# Tuning a minibinder against dihydroneopterin aldolase

The target was dihydroneopterin aldolase from Leeia, and the binder was a 70-residue miniprotein. All structures and outcomes here were computed rather than measured, with each effect judged by comparing predicted interfaces.

Target sequence: MRKLFFRNLRLMASIGFYQHERLRRQTVHINLEVELDDQRLPADDVQYSLDYDYLRDGVVALVKSRHFNLQESLVESIVDLCFTRPEVHAVCVSSAKLEAYSDVEAVGVEIRTSRAEWQGGA

Starting design: RRSRRSLERLLRRLREDLALFERILAQLKRKAANDGGNDEEEPESIEEVAEFVAQWRRRIRAVEAELAAQ

Modelled complex:
Amino acid sequence: MRKLFFRNLRLMASIGFYQHERLRRQTVHINLEVELDDQRLPADDVQYSLDYDYLRDGVVALVKSRHFNLQESLVESIVDLCFTRPEVHAVCVSSAKLEAYSDVEAVGVEIRTSRAEWQGGA
Amino acid sequence: RRSRRSLERLLRRLREDLALFERILAQLKRKAANDGGNDEEEPESIEEVAEFVAQWRRRIRAVEAELAAQ
């Protein structure tokens, strides 16, 4: 079993319920882990570079695509993105606002789910 | 050397990926046309997602060329 991960992917997101959050993008950290199906890979194949690029570029594109009222909605979209890769068996995805409170380092949402749970709507 | 079946699977995946980026780019362009340029980060977002589209199109062309060489 292999994991692909991004740690603290830093993005400027239009996210949050309040009016000031609609008017100005804020810093978020995206954390992403996916568990992959294949224990043995075709040797030195560019496919693995494409998987990193797809997930990173897909997350960037999703964050830029619209305003998200809830971090849960953004995280769910990223979960769906990950599961477009059939080799992904499970994911752990989080989004954290870094600027929400002066006395809190970060506040966010994390979703951990398997493909079976995702398909079943659980 | 990758097999024909493997390349065809990759090509299908890349085309699905491209469709995602094209949809988001279209959404961004429609928003920009409606906003009249009020969001100063919007041009940079459009440019970045357009580069994702261009990148995936290049990957698709490369796989098509490899298939044609089979």

The starting design laid two helices against a mostly helical patch of the target. Binder L20, F21, I24 and L28 on helix 1, with V49, F52 and W56 on helix 2, covered the target from D53 to S65. Salt bridges around the edge reached target R25, D51, D53, K64, R85 and E87. Each variant was made from the working design, meaning the best so far, and compared with it.

## 1. L28S+F52Y

Binder L28 rested on target S65, and F52 covered target D57, V60 and A61. With L28S+F52Y, the binder likely ranked far below the working design. No reliable pose emerged. Serine may have given up useful packing, or tyrosine may have pushed a hydroxyl against nonpolar surface.

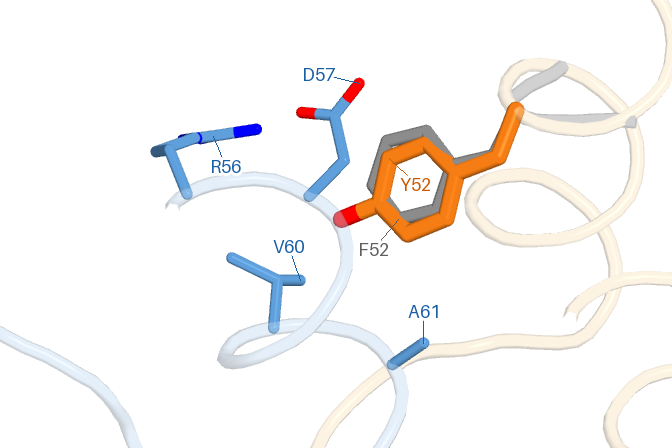
F52Y overlaid on the earlier pose near target R56, D57, V60 and A61, with the old side chain gray, the new one orange and target residues blue. The close-ups each come from a single predicted structure, whose polar contacts are dashed; the description keeps to bonds found in a majority of the models.

## 2. D17V+E42F

Binder D17 lay against target Y54 and formed a salt bridge with target R85, while E42 had no lasting contact. Predicted affinity for D17V+E42F was severely compromised. The model could not place this binder confidently. Valine cannot form the bridge and phenylalanine may have been left exposed, so either could have contributed.

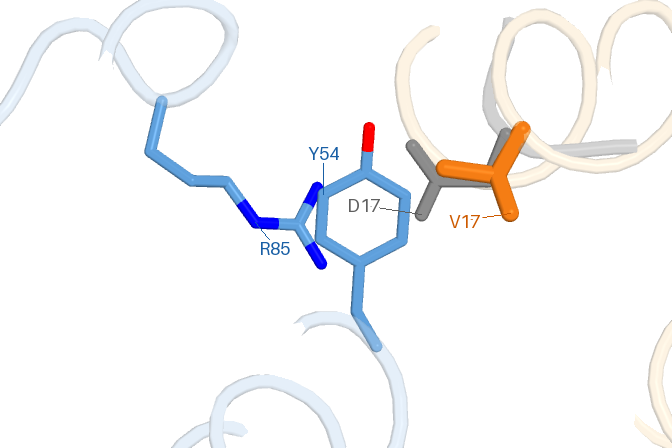
D17V overlaid on the earlier pose, beside target Y54 and R85.

## 3. L20F+D35Q

Binder L20 touched target Y54, and loop residue D35 made no regular contact. Relative to the working design, L20F+D35Q strengthened the predicted association, and both swaps were kept.

F20 now reached target G58, L62 and L81, while Q35 still had no steady partner. Glycine has no side chain, so G58 probably leaves a hollow beside the two leucines that a ring can fill. This makes F20 the likelier cause, though it was not tested alone.

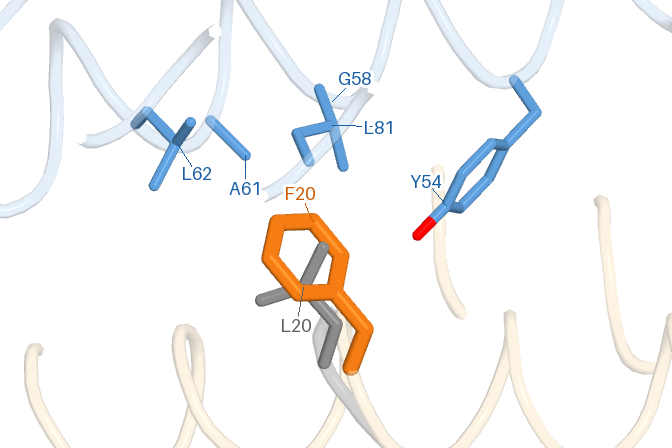
L20F among target Y54, G58, A61, L62 and L81.

## 4. F20M+F21M

Binder F20 sat on target G58, L62 and L81, and F21 spanned target Y54, D57, G58 and A61. Introducing F20M+F21M was predicted to lower binding sharply. The pose became uncertain. Methionine is hydrophobic but slim and flexible, so two of them may have covered this surface less well than two flat rings.

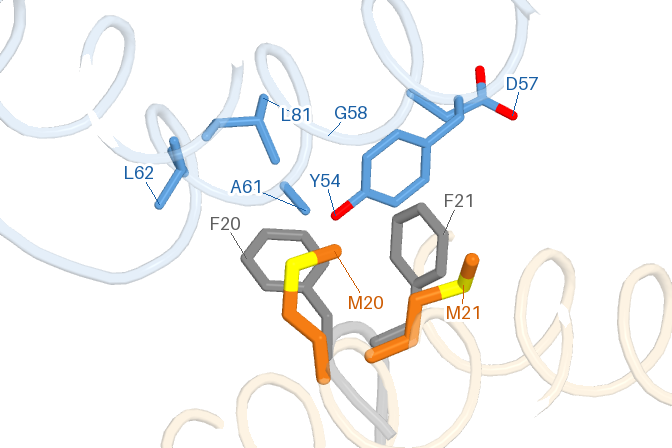
F20M+F21M overlaid on the earlier pose, near target Y54, D57, G58, A61, L62 and L81.

## 5. S45W+V49I

Binder S45 hydrogen-bonded to target R25 and touched target K64, while V49 sat on target A61. With S45W+V49I, the binder likely fell well below the working design, and it had no dependable pose. Both swaps added bulk where space may have been tight, and tryptophan also removed serine's hydroxyl.

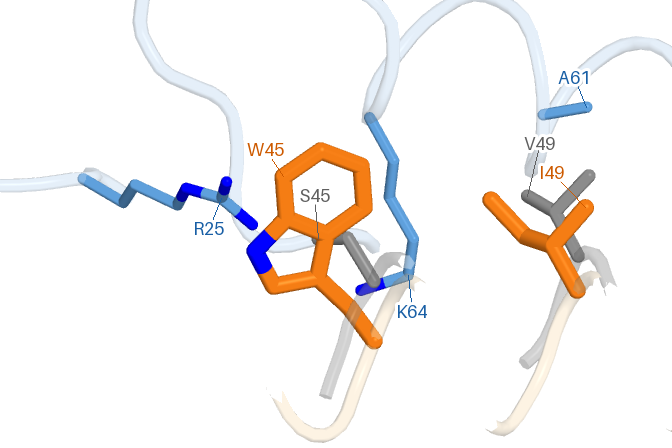
S45W+V49I overlaid on the earlier pose, near target R25, A61 and K64.

## 6. F20V+F21Y

Binder F20 and F21 shared target G58, with F20 extending toward the target's leucines and F21 toward its Y54, D57 and A61. Predicted affinity for F20V+F21Y dropped steeply. The binder found no settled position. Valine was probably too short to reach the leucines, and tyrosine's hydroxyl may have lacked room or a partner.

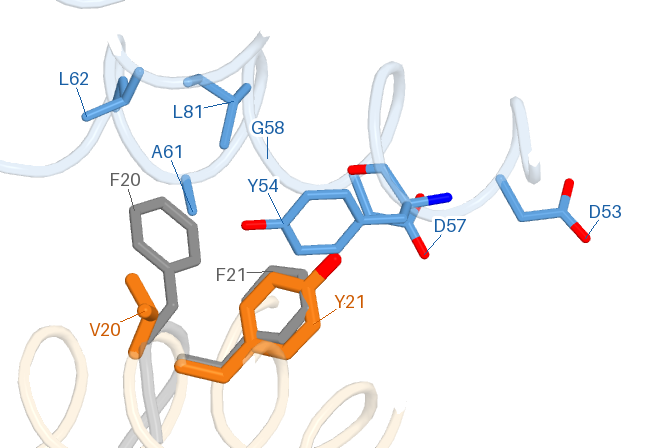
F20V+F21Y overlaid on the earlier pose, near target D53, Y54, D57, G58, A61, L62 and L81.

## 7. V49T+Q55I

Binder V49 contacted target A61, and Q55 only grazed target D57. Relative to the working design, V49T+Q55I greatly weakened the modelled association. There was no trustworthy pose to inspect. Threonine resembles valine in shape but could have brought a hydroxyl against alanine's methyl group, while isoleucine offers an aspartate no polar partner.

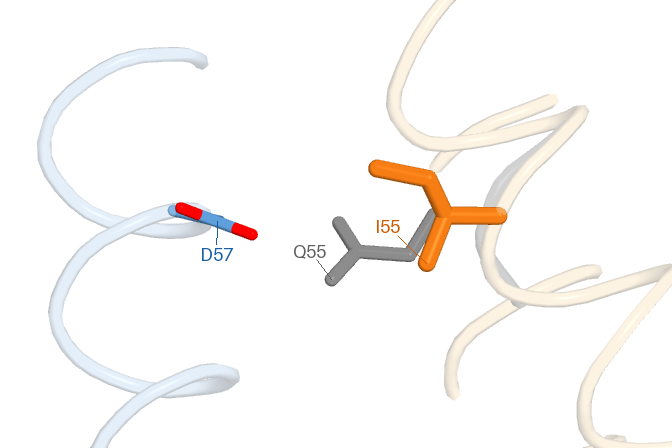
Q55I overlaid on the earlier pose, beside target D57.

## 8. S45D+W56Y

Binder S45 touched target R25 and K64, and W56 lay across target D53, Y54 and D57. Introducing S45D+W56Y was expected to lower binding, and the variant was set aside.

D45 formed salt bridges with both target R25 and K64, but Y56 retained only target Y54. The smaller ring's lost coverage plausibly outweighed any benefit from the new charge pairs.

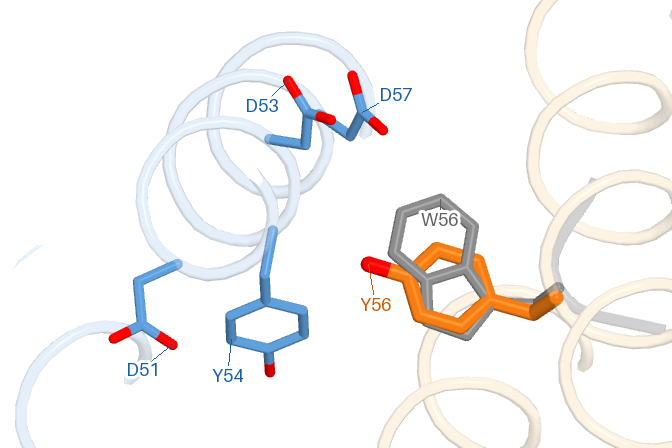
W56Y near target D51, D53, Y54 and D57.

## 9. D17E+E48R

Binder D17 touched target Y54 and paired with target R85, though it also lay near the like-charged target D51. Binder E48 formed a salt bridge with target K64. With D17E+E48R, the binder likely ranked far beneath the working design.

Its placement was unresolved. Arginine would turn attraction to K64 into repulsion, and the longer glutamate might have approached D51 more closely.

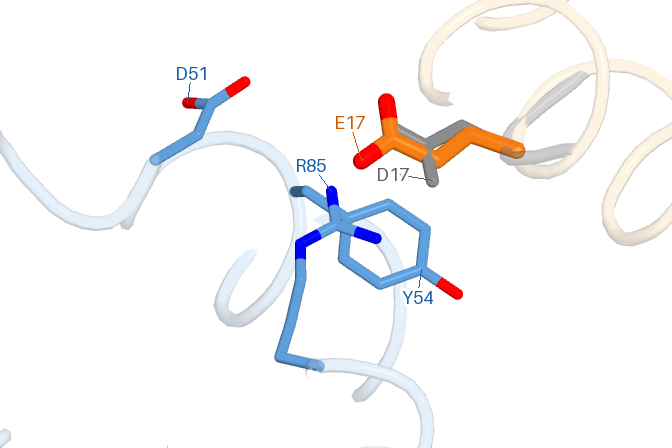
D17E overlaid on the earlier pose, near target D51, Y54 and R85.

## 10. K31L+S45D

Binder K31 brushed target R66, and S45 hydrogen-bonded to target R25 while touching target K64. Predicted affinity for K31L+S45D improved, and the pair joined the working design.

L31 only skimmed target S65, whereas D45 again bridged target R25 and K64. An acid suits a spot between two positive side chains, and removing lysine near an arginine may also have helped. Since S45D appeared in both this variant and variant 8, suspicion for that earlier loss fell on W56Y.

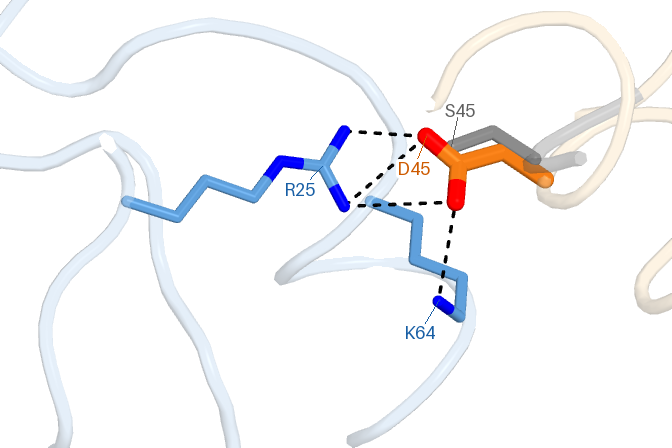
S45D with target R25 and K64.

## 11. F20M+F21A

Binder F20 reached target G58, L62 and L81, beside F21 on target Y54, D57, G58 and A61. Relative to the working design, F20M+F21A weakened the computed association drastically, leaving the pose in doubt. Alanine removes nearly all of the side chain at 21, and methionine at 20 presumably could not compensate.

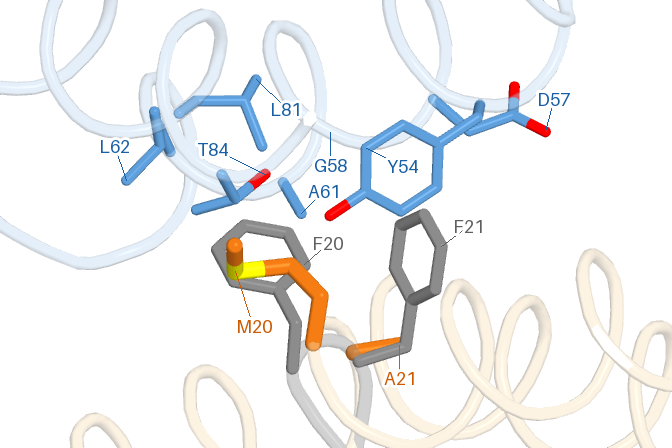
F20M+F21A near target Y54, D57, G58, A61, L62, L81 and T84.

## 12. D17E+L28Y

Binder D17 contacted target Y54 and R85, and L28 lay on target S65. Introducing D17E+L28Y was predicted to reduce binding severely. No convincing pose resulted. Tyrosine may have been too bulky at 28. D17E had now appeared in two large losses, hinting that a longer acid fitted badly, but a second swap accompanied it each time.

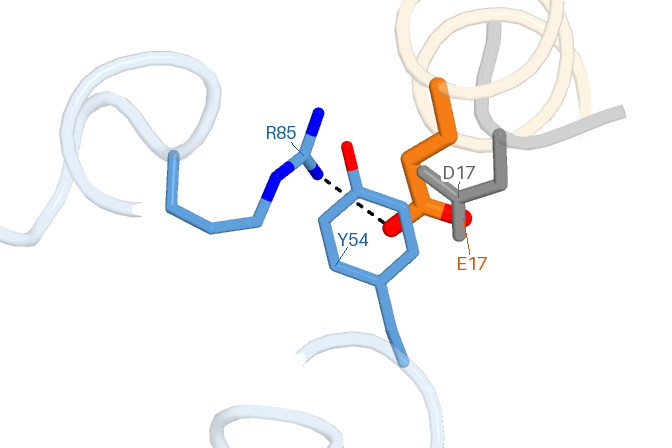
D17E beside target Y54 and R85.

## 13. F20W+W56Q

Binder F20 occupied the patch at target G58, L62 and L81, and W56 covered target D53, Y54 and D57. With F20W+W56Q, the binder likely ranked much lower than the working design, and it could not be positioned reliably. Tryptophan may have overfilled the first site, while glutamine took a broad aromatic face from the second.

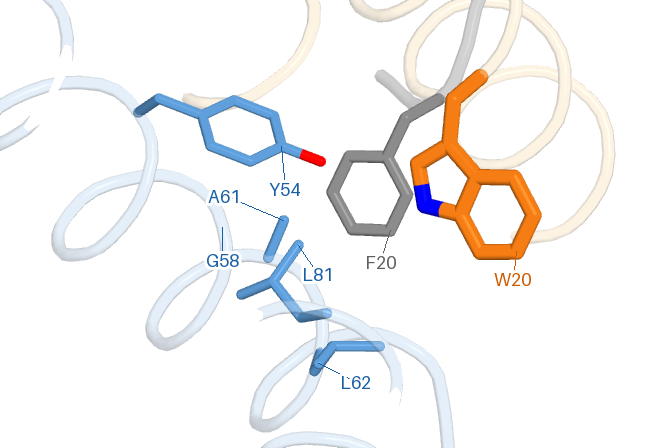
F20W overlaid on the earlier pose, near target Y54, G58, A61, L62 and L81.

## 14. E41M+W56Y

Binder E41 formed a salt bridge with target R25, and W56 spanned target D53, Y54 and D57. Predicted affinity for E41M+W56Y was compromised.

M41 scarcely reached target R25, Y56 again kept only target Y54, and binder R59 stopped packing against target D53. Binder E40 picked up target R22, R25 and H67, apparently without making up the difference. The repeated loss of coverage suggested that position 56 needed tryptophan's larger ring, though losing the bridge at 41 may also have mattered.

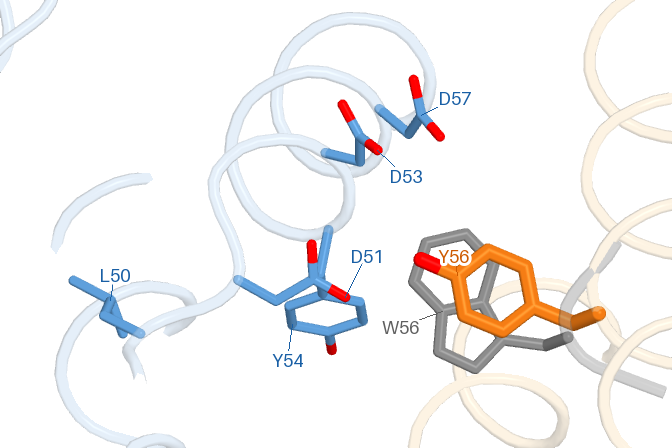
W56Y near target L50, D51, D53, Y54 and D57.

## 15. D17Q+Q55K

Binder D17 touched target Y54 and paired with target R85, while Q55 made only glancing contact with target D57. Relative to the working design, D17Q+Q55K strengthened the predicted association, and both swaps were carried forward.

Q17 kept target Y54 but lost the salt bridge, and K55 formed a new one with target D57. Binder F20 also gained target Y54, and I24 gained target L62. The bridge to R85 was therefore dispensable here. A neutral, polar residue at 17 may have eased repulsion from target D51, but its share cannot be separated from lysine's.

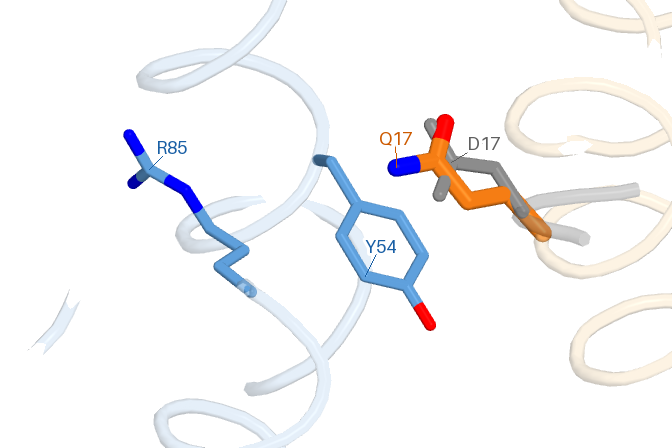
D17Q beside target Y54 and R85.

## 16. R2Q+F20L

Binder R2, in a loop, lightly touched target Q47, and F20 contacted target Y54, G58, L62 and L81. Introducing R2Q+F20L was expected to lower binding substantially.

Q2 grazed target Q47 and Y48, while L20 only just reached target L62 and L81. Binder F21 lost target Y54, and R59 lost its bridge to target D53. Binder Q17 gained a hydrogen bond to the backbone of target Y54, and E48 a bridge to target R56. Leucine probably underfilled the hollow, consistent with variant 3, although R2Q may have contributed.

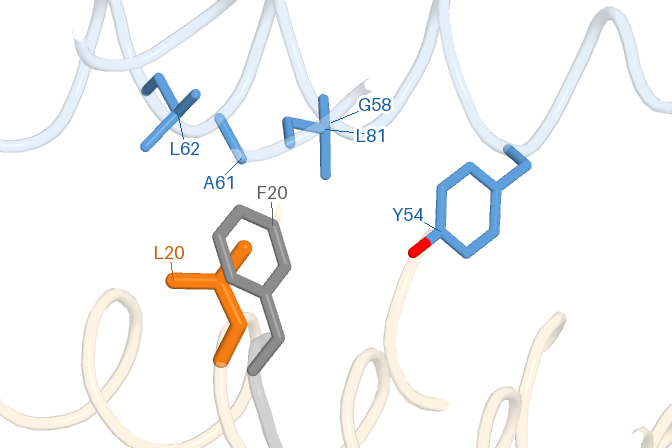
F20L among target Y54, G58, A61, L62 and L81.

## What this target wants from a binder

The best design was variant 15, carrying D17Q+L20F+K31L+D35Q+S45D+Q55K. Its modelled interface was confident, and it was predicted to bind far better than the start.

Final design: RRSRRSLERLLRRLREQLAFFERILAQLKRLAANQGGNDEEEPEDIEEVAEFVAKWRRRIRAVEAELAAQ

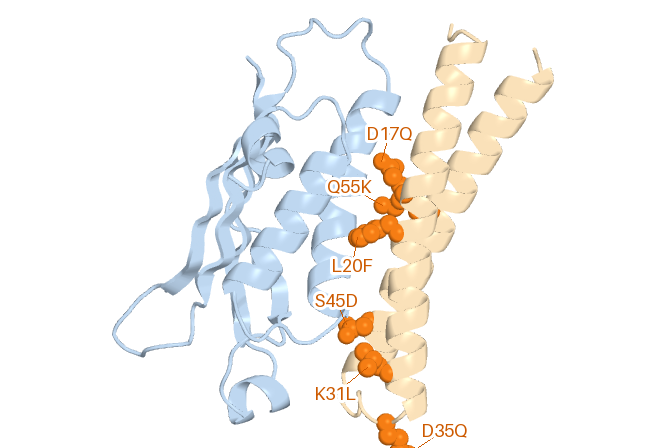
The whole final complex, with the target pale blue, the binder pale orange and side chains that differ from the start as orange spheres.

The predictions favored an aromatic center, with binder F20 over target Y54, G58, L62 and L81, F21 beside it, F52 over target V60 and A61, and W56 across target D53, Y54 and D57. Aliphatic binder residues I24, L28 and V49 completed the packing along target A61, L62 and S65.

At the rim, they favored complementary charge: acids at binder 41, 45 and 48 facing target R25 and K64, and bases at binder 55 and 59 facing target D57 and D53. Neutral glutamine suited binder position 17.

They disfavored variants that replaced either ring at binder 20 or 21, shrank W56, added a hydroxyl at 49 or 52, resized L28, put tryptophan at 45 or arginine at 48, or placed valine or glutamate at 17. Because every swap came with a partner, these preferences remain inferences, best supported for phenylalanine at 20 and tryptophan at 56.